A nanobody against a bacterial RNA-binding S4 domain protein

The surface that this nanobody came to cover on its target, a bacterial RNA-binding S4 domain protein, consisted mostly of loops, together with part of a helix and a little strand. Structures and the direction of each change in binding came from computation, and neither was checked by experiment.

Target sequence: MTNQLLNDQQTTIKLAQFLKWKGLVRTGGEAKLRIQGGEVFVNGILETRRGRKLITGDQVTIDYETYEVQL

Starting nanobody: DVQLVESGGGLVQPGGSLRLSCAASGFTSSILAMGWFRQAPGKEREFIGAISVSSGHTFYAVSVKGRFTISRDNSKNTLYLQMNSLRPEDTAVYYCAAFVRGEDYDEPANTYWGQGTLVTVSS

Predicted starting complex, target first:
């Protein structure tokens, strides 16, 4: 009988954290500037919120590339 | 009042080219990015591509990569979509969008839409 608890933190990642995790920005401050500066799209829509929660399958576009979120 | 006015749509043969324009006016806050979307009959609106105003970087959906080019004229605040090698499946209403900063950095950006311009690709 499995009593595993699903950890909700492992099923989402915040946009700023994702950019750092993928090495697309070096710091939280850089993430803030780029997100709030209109350089980041999520699923084709401009996203200005650093704390936007992403799930597997979301597509993040920054610079010239699109990155699929795989958690 | 803010306005986005698309133009340049029309009827074109497969393999042909067409250039769409989107003139932006009346914006009091800075536009952060502009983009193109399309909606074919019976389908949901599909992202085509966008340009970041501050960096000039362009982004494209896979379906149009290599065939469509986005550019912007800063002096006239006009967005362009050059469509080459057109196919019947490119038939859709094409919408211009502008993404404007919200008042609070924790609020979503405001999205403004044009009325659309029809592109028909037919033999």
């Amino acid at each position: 009988m499995t009593n595993q608890l699903l950890n909700d933190q492992q099923t989402t990642i915040k946009l700023a954290q994702f950019l750092k995790w993928k090495g697309l920005v070096r710091t939280g401050g850089e993430a803030k500037l780029r997100i709030q500066g209109g350089e980041v799209f999520v699923n084709g829509i401009l996203e200005t919120r650093r704390g936007r929660k992403l799930i597997t399958g979301d597509q993040v576009t920054i610079d010239y590339e699109t990155y699929e979120v795989q958690l | 009042d803010v306005q986005l006015v698309e133009s340049g749509g029309g009827l074109v043969q497969p393999g042909g080219s067409l250039r769409l324009s989107c003139a932006a006016s009346g914006f009091t806050s800075s536009i952060l990015a502009m983009g193109w979307f399309r909606q074919a009959p019976g389908k949901e609106r599909e992202f085509i591509g966008a340009i970041s105003v501050s960096s000039g970087h362009t982004f494209y959906a896979v379906s149009v990569k290599g065939r469509f080019t986005i550019s912007r004229d800063n002096s006239k605040n006009t967005l362009y979509l050059q469509m080459n090698s057109l196919r019947p499946e490119d038939t859709a209403v094409y919408y211009c969008a502008a993404f404007v900063r919200g008042e609070d950095y924790d609020e979503p950006a405001n999205t403004y839409w044009g009325q659309g311009t029809l592109v028909t690709v037919s033999s």

Residues were numbered sequentially along each chain, without an antibody scheme. Each mutant was compared with the baseline, meaning the best design up to that point.

P108Y, in the binder's CDR3, was predicted to be tolerated, with no real gain or loss. The tyrosine lay against target R49, a common pairing for an aromatic ring. The starting design could not be placed reliably on the target, so there were no proline contacts for comparison. The change was not kept.

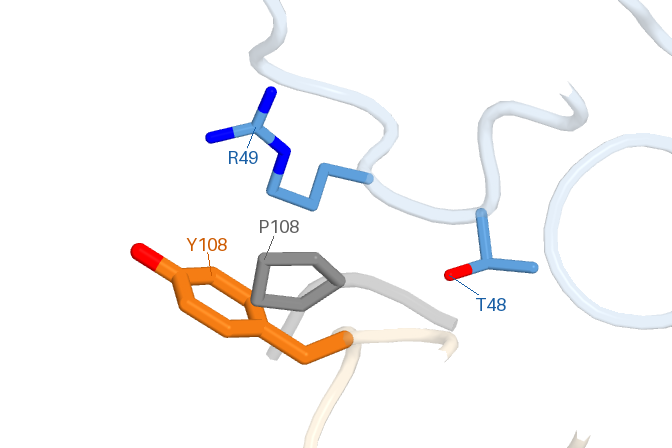
Binder change P108Y near target T48 and R49, with the old side chain gray, the new one orange and target residues blue. The close-ups each come from a single predicted structure, whose polar contacts are dashed; the text goes by what most predictions agree on, which may be fewer bonds.

F99W, also in CDR3, was predicted to be highly advantageous. Where the phenylalanine's position had been uncertain, the tryptophan rested on target F41, I45 and L46. These loop residues formed a hydrophobic patch, and the broader indole ring may have covered enough of it to settle the binder in place. This mutant became the baseline.

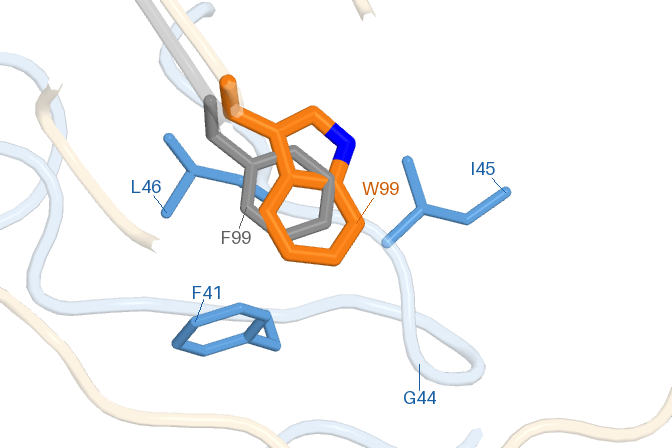
Binder change F99W beside target F41, G44, I45 and L46.

Combining A33E in CDR1 with S54G in CDR2 was predicted to be severely damaging. In the baseline, binder A33 touched target F41 and L46, while binder S54 hydrogen-bonded to target E39 and the backbone of G37. The mutant had no dependable binding arrangement. A carboxylate facing a hydrophobic patch, the loss of the serine hydroxyl, or both could have been responsible.

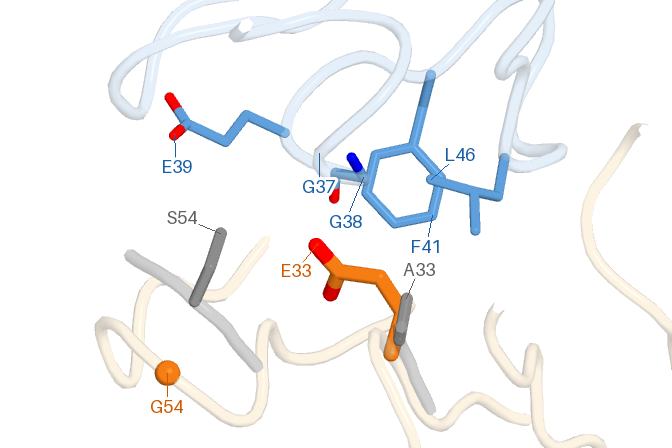
Binder changes A33E and S54G with target G37, E39, F41 and L46.

For S52K in CDR2, the predicted effect was strongly damaging. The serine had made a hydrogen bond to the backbone of target G38, and with lysine the binder's orientation became uncertain. A site so close to the target's main chain probably had little room for a long, charged side chain. The serine stayed.

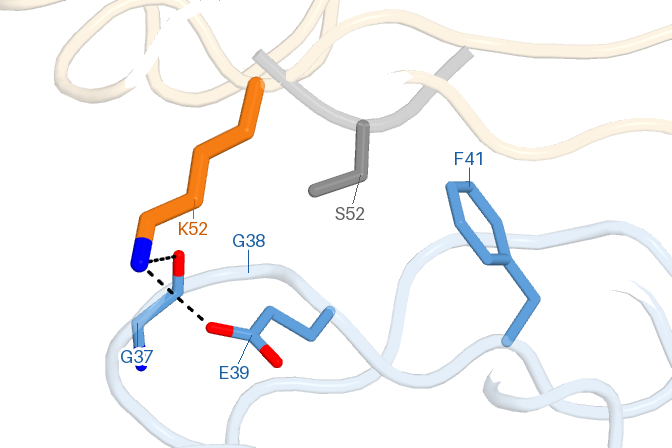
Binder change S52K near target G37, G38, E39 and F41.

S54R in CDR2 and Y105P in CDR3 were together predicted to be advantageous. The arginine exchanged the serine's hydrogen bonds for a salt bridge with target E39 and a hydrogen bond to the backbone of L33, while lying along L33 and G37 in the target helix. Binder Y105 had leaned on target Q36, whereas the proline only grazed Q36, T48 and R49. The arginine's reach and complementary charge offered a plausible explanation, although neither change was tested alone. Both were carried forward.

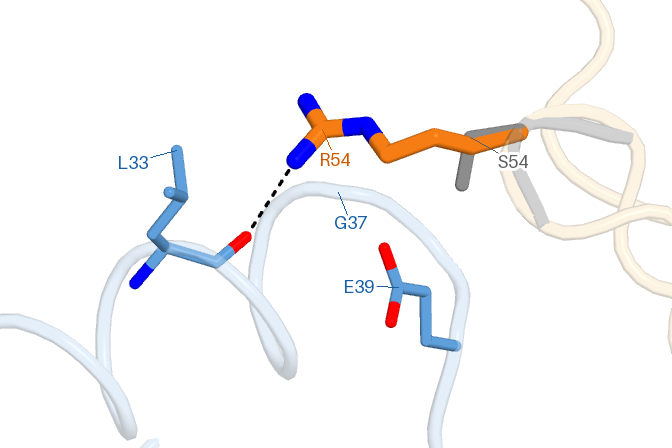
Binder change S54R with target L33, G37 and E39.

The reversal W99F was predicted to be damaging. Phenylalanine met the same target residues as tryptophan, F41, I45 and L46, and binder framework residue F37 gained a contact with target I45. The contacts thus revealed no obvious loss, though the smaller ring may have filled the space less completely in this baseline. Tryptophan was retained.

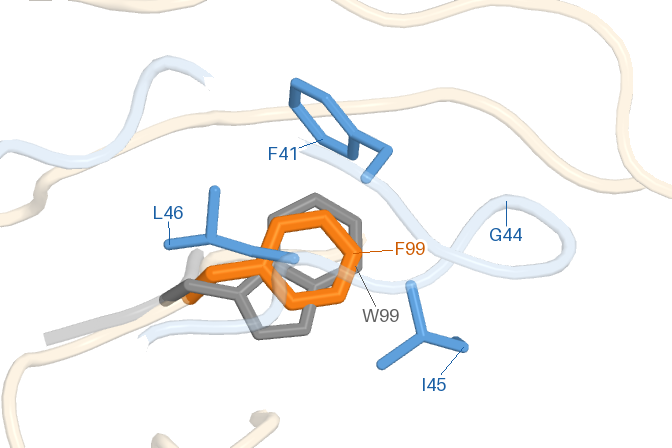
Binder change W99F beside target F41, G44, I45 and L46.

A heavily damaging effect was predicted for H57Q in CDR2. The histidine had hydrogen-bonded to target D63 and sat against D63 and Y64. Glutamine preserved these interactions and added a hydrogen bond to the D63 backbone, so the contacts did not explain the result. An extra hydrogen bond was no guarantee of a better design, and the baseline stood.

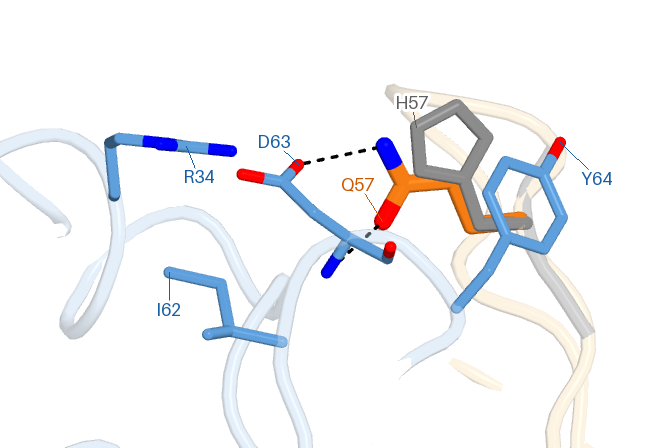
Binder change H57Q among target R34, I62, D63 and Y64.

The mutant carrying F59G in CDR2 and R101N in CDR3 was predicted to be severely damaged in its binding. Binder F59 had covered target F41 and T61, and binder R101 had hydrogen-bonded to the backbone of target Q36. After the changes, no reliable complex emerged. Removing the ring presumably left nonpolar surface uncovered, and asparagine may have been too short to replace arginine, but their effects could not be separated.

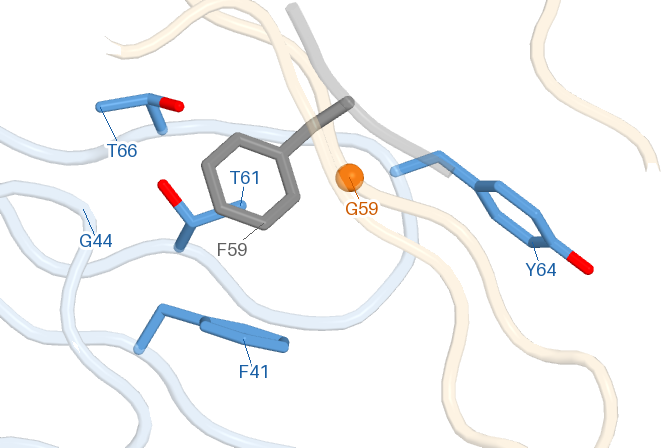
Binder change F59G with target F41, G44, T61, Y64 and T66.

Within CDR2, S52T with H57S was predicted to be very damaging. Threonine lost the serine's hydrogen bond to target G38 and merely brushed G38, E39 and F41. At binder position 57, serine still touched target Y64 but gave up the histidine's interactions with D63. Binder S55 also parted from target E39. Although both new side chains could form hydrogen bonds, one or both apparently had an unsuitable shape for this site.

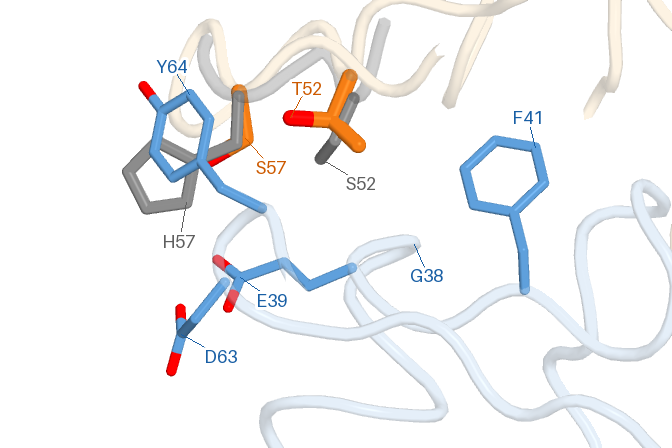
Binder changes S52T and H57S near target G38, E39, F41, D63 and Y64.

A33G in CDR1, made alongside T58A in CDR2, was predicted to be advantageous. Glycine gave up the alanine's packing against target F41 and L46, keeping only a faint touch on L46. Binder residue 58 scarcely reached target Y64 either before or after. Elsewhere, binder F37 came into contact with target I45. Smaller side chains may have let the surfaces settle differently, but the F37 contact was an incomplete explanation, having also appeared in the damaging W99F mutant. Both changes entered the baseline.

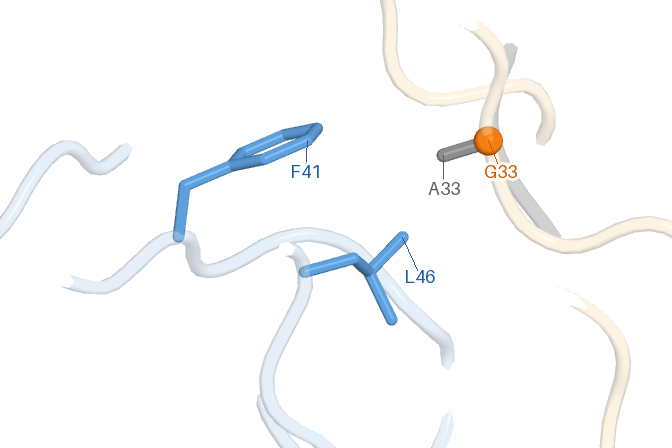
Binder change A33G beside target F41 and L46.

Introducing prolines into CDR2 through S55P and A58P was predicted to be strongly damaging. Binder residue 55 switched partners from target E39 to Y64, and residue 58 lost its marginal contact with Y64. Nearby, binder S52 and R54 lost their hydrogen bonds to the target backbone, and R54 left target G37. Because proline restricts the main chain, these indirect losses suggested a distorted loop.

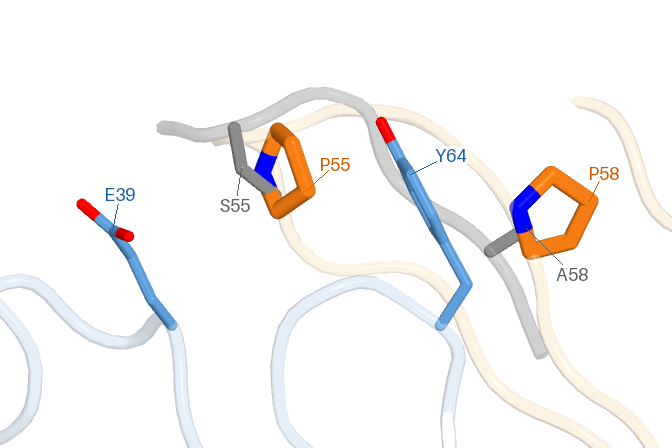
Binder changes S55P and A58P with target E39 and Y64.

The prediction for H57K in CDR2 plus P105D in CDR3 was severely damaging. In this baseline the histidine hydrogen-bonded to both target D63 and Y64. Lysine stayed against them and formed a salt bridge with D63, but it also brought its positive charge close to target R34. The proline had rested on target Q36, whereas aspartate only skimmed Q36, T48 and R49. Binder F37 lost target I45, and binder E107 lost its backbone hydrogen bond to target T48. Repulsion and lost contacts may together have outweighed the new ion pair.

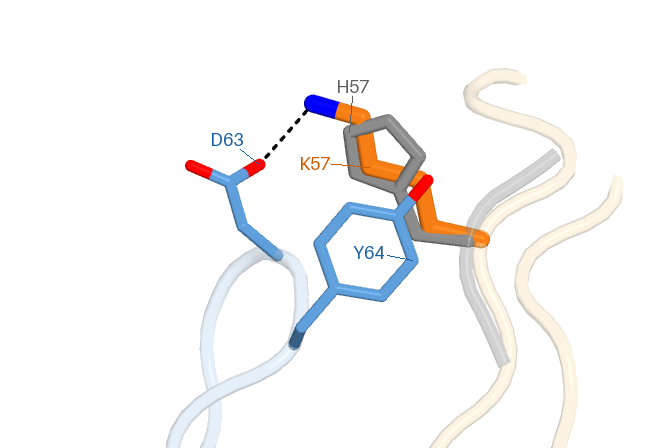
Binder change H57K next to target D63 and Y64.

S52I paired with W99F was predicted to be highly damaging. Isoleucine touched target E39 and F41 but had no hydroxyl to bond with G38, while phenylalanine kept the tryptophan's hydrophobic partners. Binder L32 gained a contact with target G38. In CDR2, however, R54 left target G37, S55 left target E39, and H57 lost its hydrogen bond to target D63. The pattern suggested that the branched residue had displaced its loop, although W99F could have contributed.

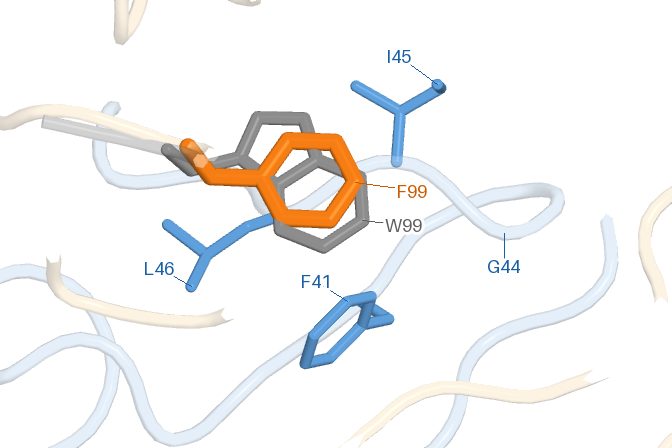
Binder change W99F with target F41, G44, I45 and L46.

In CDR3, P105G and E107D were predicted to be tolerated, leaving binding essentially unchanged. Glycine replaced the proline's packing on target Q36 with glancing contacts to Q36 and T48. The hydrogen bond from binder residue 107 to target T48 survived, probably because it used the binder's backbone and did not depend on side-chain length. Neither change was adopted.

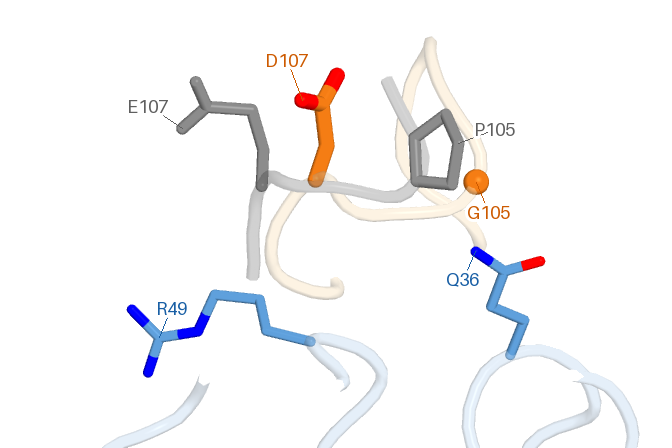
Binder changes P105G and E107D near target Q36 and R49.

The aromatic replacements S52W and R54Y were predicted to be very damaging. Binder S52 had bonded to target G38 and touched F41, while binder R54 had bonded to the backbone of target L33 and paired with E39. The mutant could not be positioned with any certainty. Tryptophan probably crowded the serine's site, and tyrosine could not supply the arginine's charge, so either might have unsettled the complex.

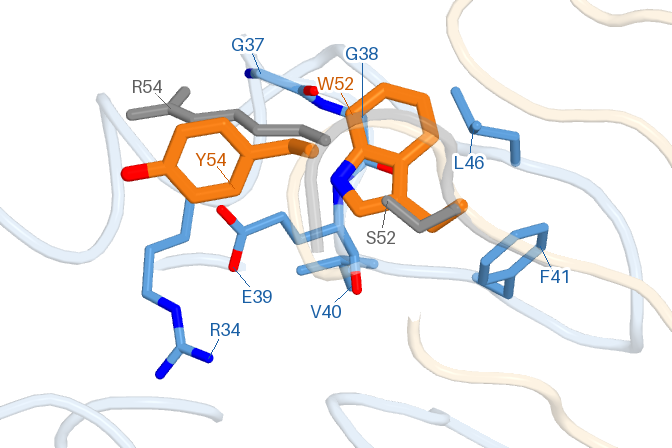
Binder changes S52W and R54Y, laid onto the earlier design's pose, with target G37, G38, E39 and F41.

L32V in CDR1 and F59I in CDR2 were jointly predicted to be severely damaging. The leucine had contacted target L46, and the phenylalanine target F41 and T61, but the mutant had no well-defined placement. Both replacements were hydrophobic, yet shorter and branched near the backbone. Nonpolar character alone therefore seemed insufficient at one or both positions.

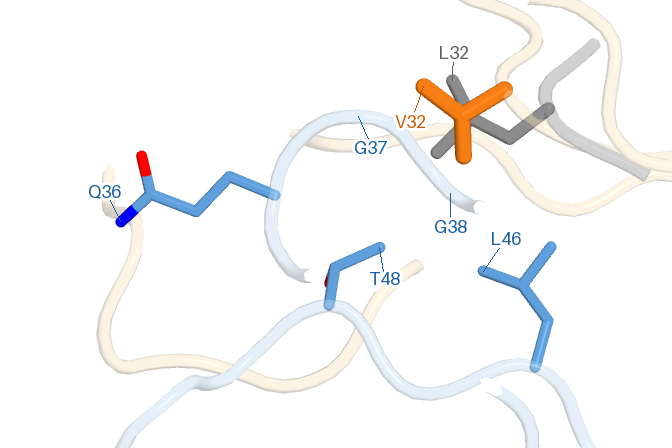
Binder change L32V near target Q36, G37, G38, L46 and T48.

On its own, F59S was predicted to be strongly damaging. Where the ring had spanned target F41 and T61, serine hardly reached T61, and the backbone hydrogen bond from binder E107 to target T48 disappeared as well. This single change suggested that the phenylalanine both buried nonpolar surface and helped to hold the wider interface in register.

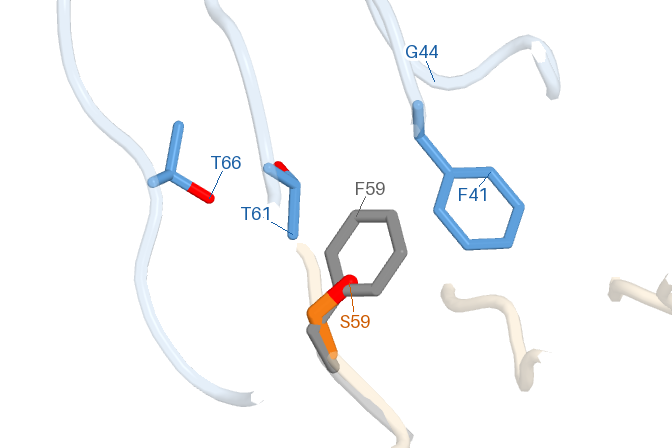
Binder change F59S with target F41, G44, T61 and T66.

W99F, made alone on the baseline that now included A33G and T58A, was predicted to be tolerated, with no appreciable difference. Either ring contacted target F41, I45 and L46. Since the same change had been damaging before that pair was introduced, the benefit of the larger ring appeared to depend on its surroundings, in a way the contacts did not resolve. The baseline kept tryptophan.

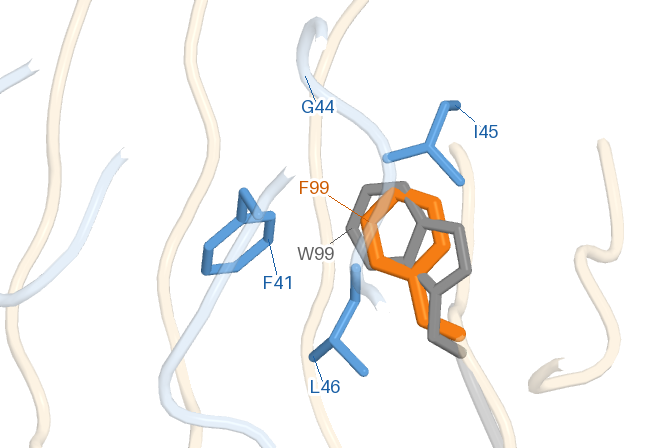
Binder change W99F alongside target F41, G44, I45 and L46.

The best design overall carried A33G, S54R, T58A, F99W and Y105P. It was predicted to bind far better than the starting nanobody, and its interface was modelled with confidence.

Final nanobody: DVQLVESGGGLVQPGGSLRLSCAASGFTSSILGMGWFRQAPGKEREFIGAISVRSGHAFYAVSVKGRFTISRDNSKNTLYLQMNSLRPEDTAVYYCAAWVRGEDPDEPANTYWGQGTLVTVSS

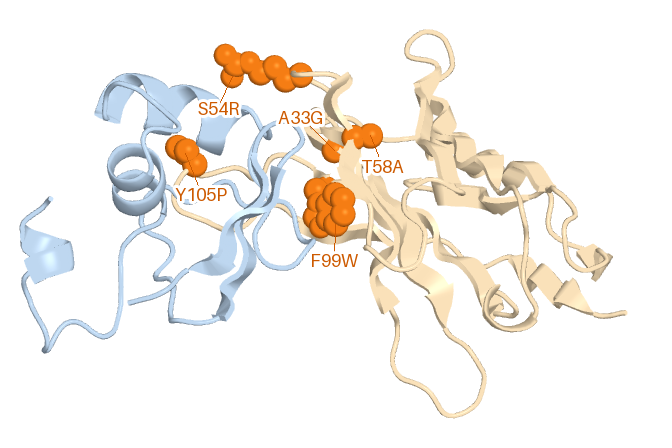
The whole final complex, with the target pale blue, the binder pale orange and the side chains that differ from the start as orange spheres.

The predictions favored a binder that covered the target's hydrophobic F41, I45 and L46 with aromatic side chains. Phenylalanine was preferred at binder position 59, and tryptophan was the safer choice at 99, although phenylalanine matched it in the final design. Binder L32, F37, F47 and A50 completed this nonpolar face. Glycine at 33 and alanine at 58 were favored as a pair.

Beside that patch, the predictions favored a closely fitted, polar CDR2: a small serine at 52 for the backbone of target G38, histidine at 57 for target D63 and Y64, and arginine at 54, introduced together with proline at 105, for target E39 and the adjoining helix. CDR3 positions 105, 107 and 108 accepted some variation, and this stretch held target T48 through its backbone. The changes to avoid were replacements of binder H57 or F59 and larger residues at 52, along with the combinations that put prolines at 55 and 58, or glutamate at 33 with glycine at 54.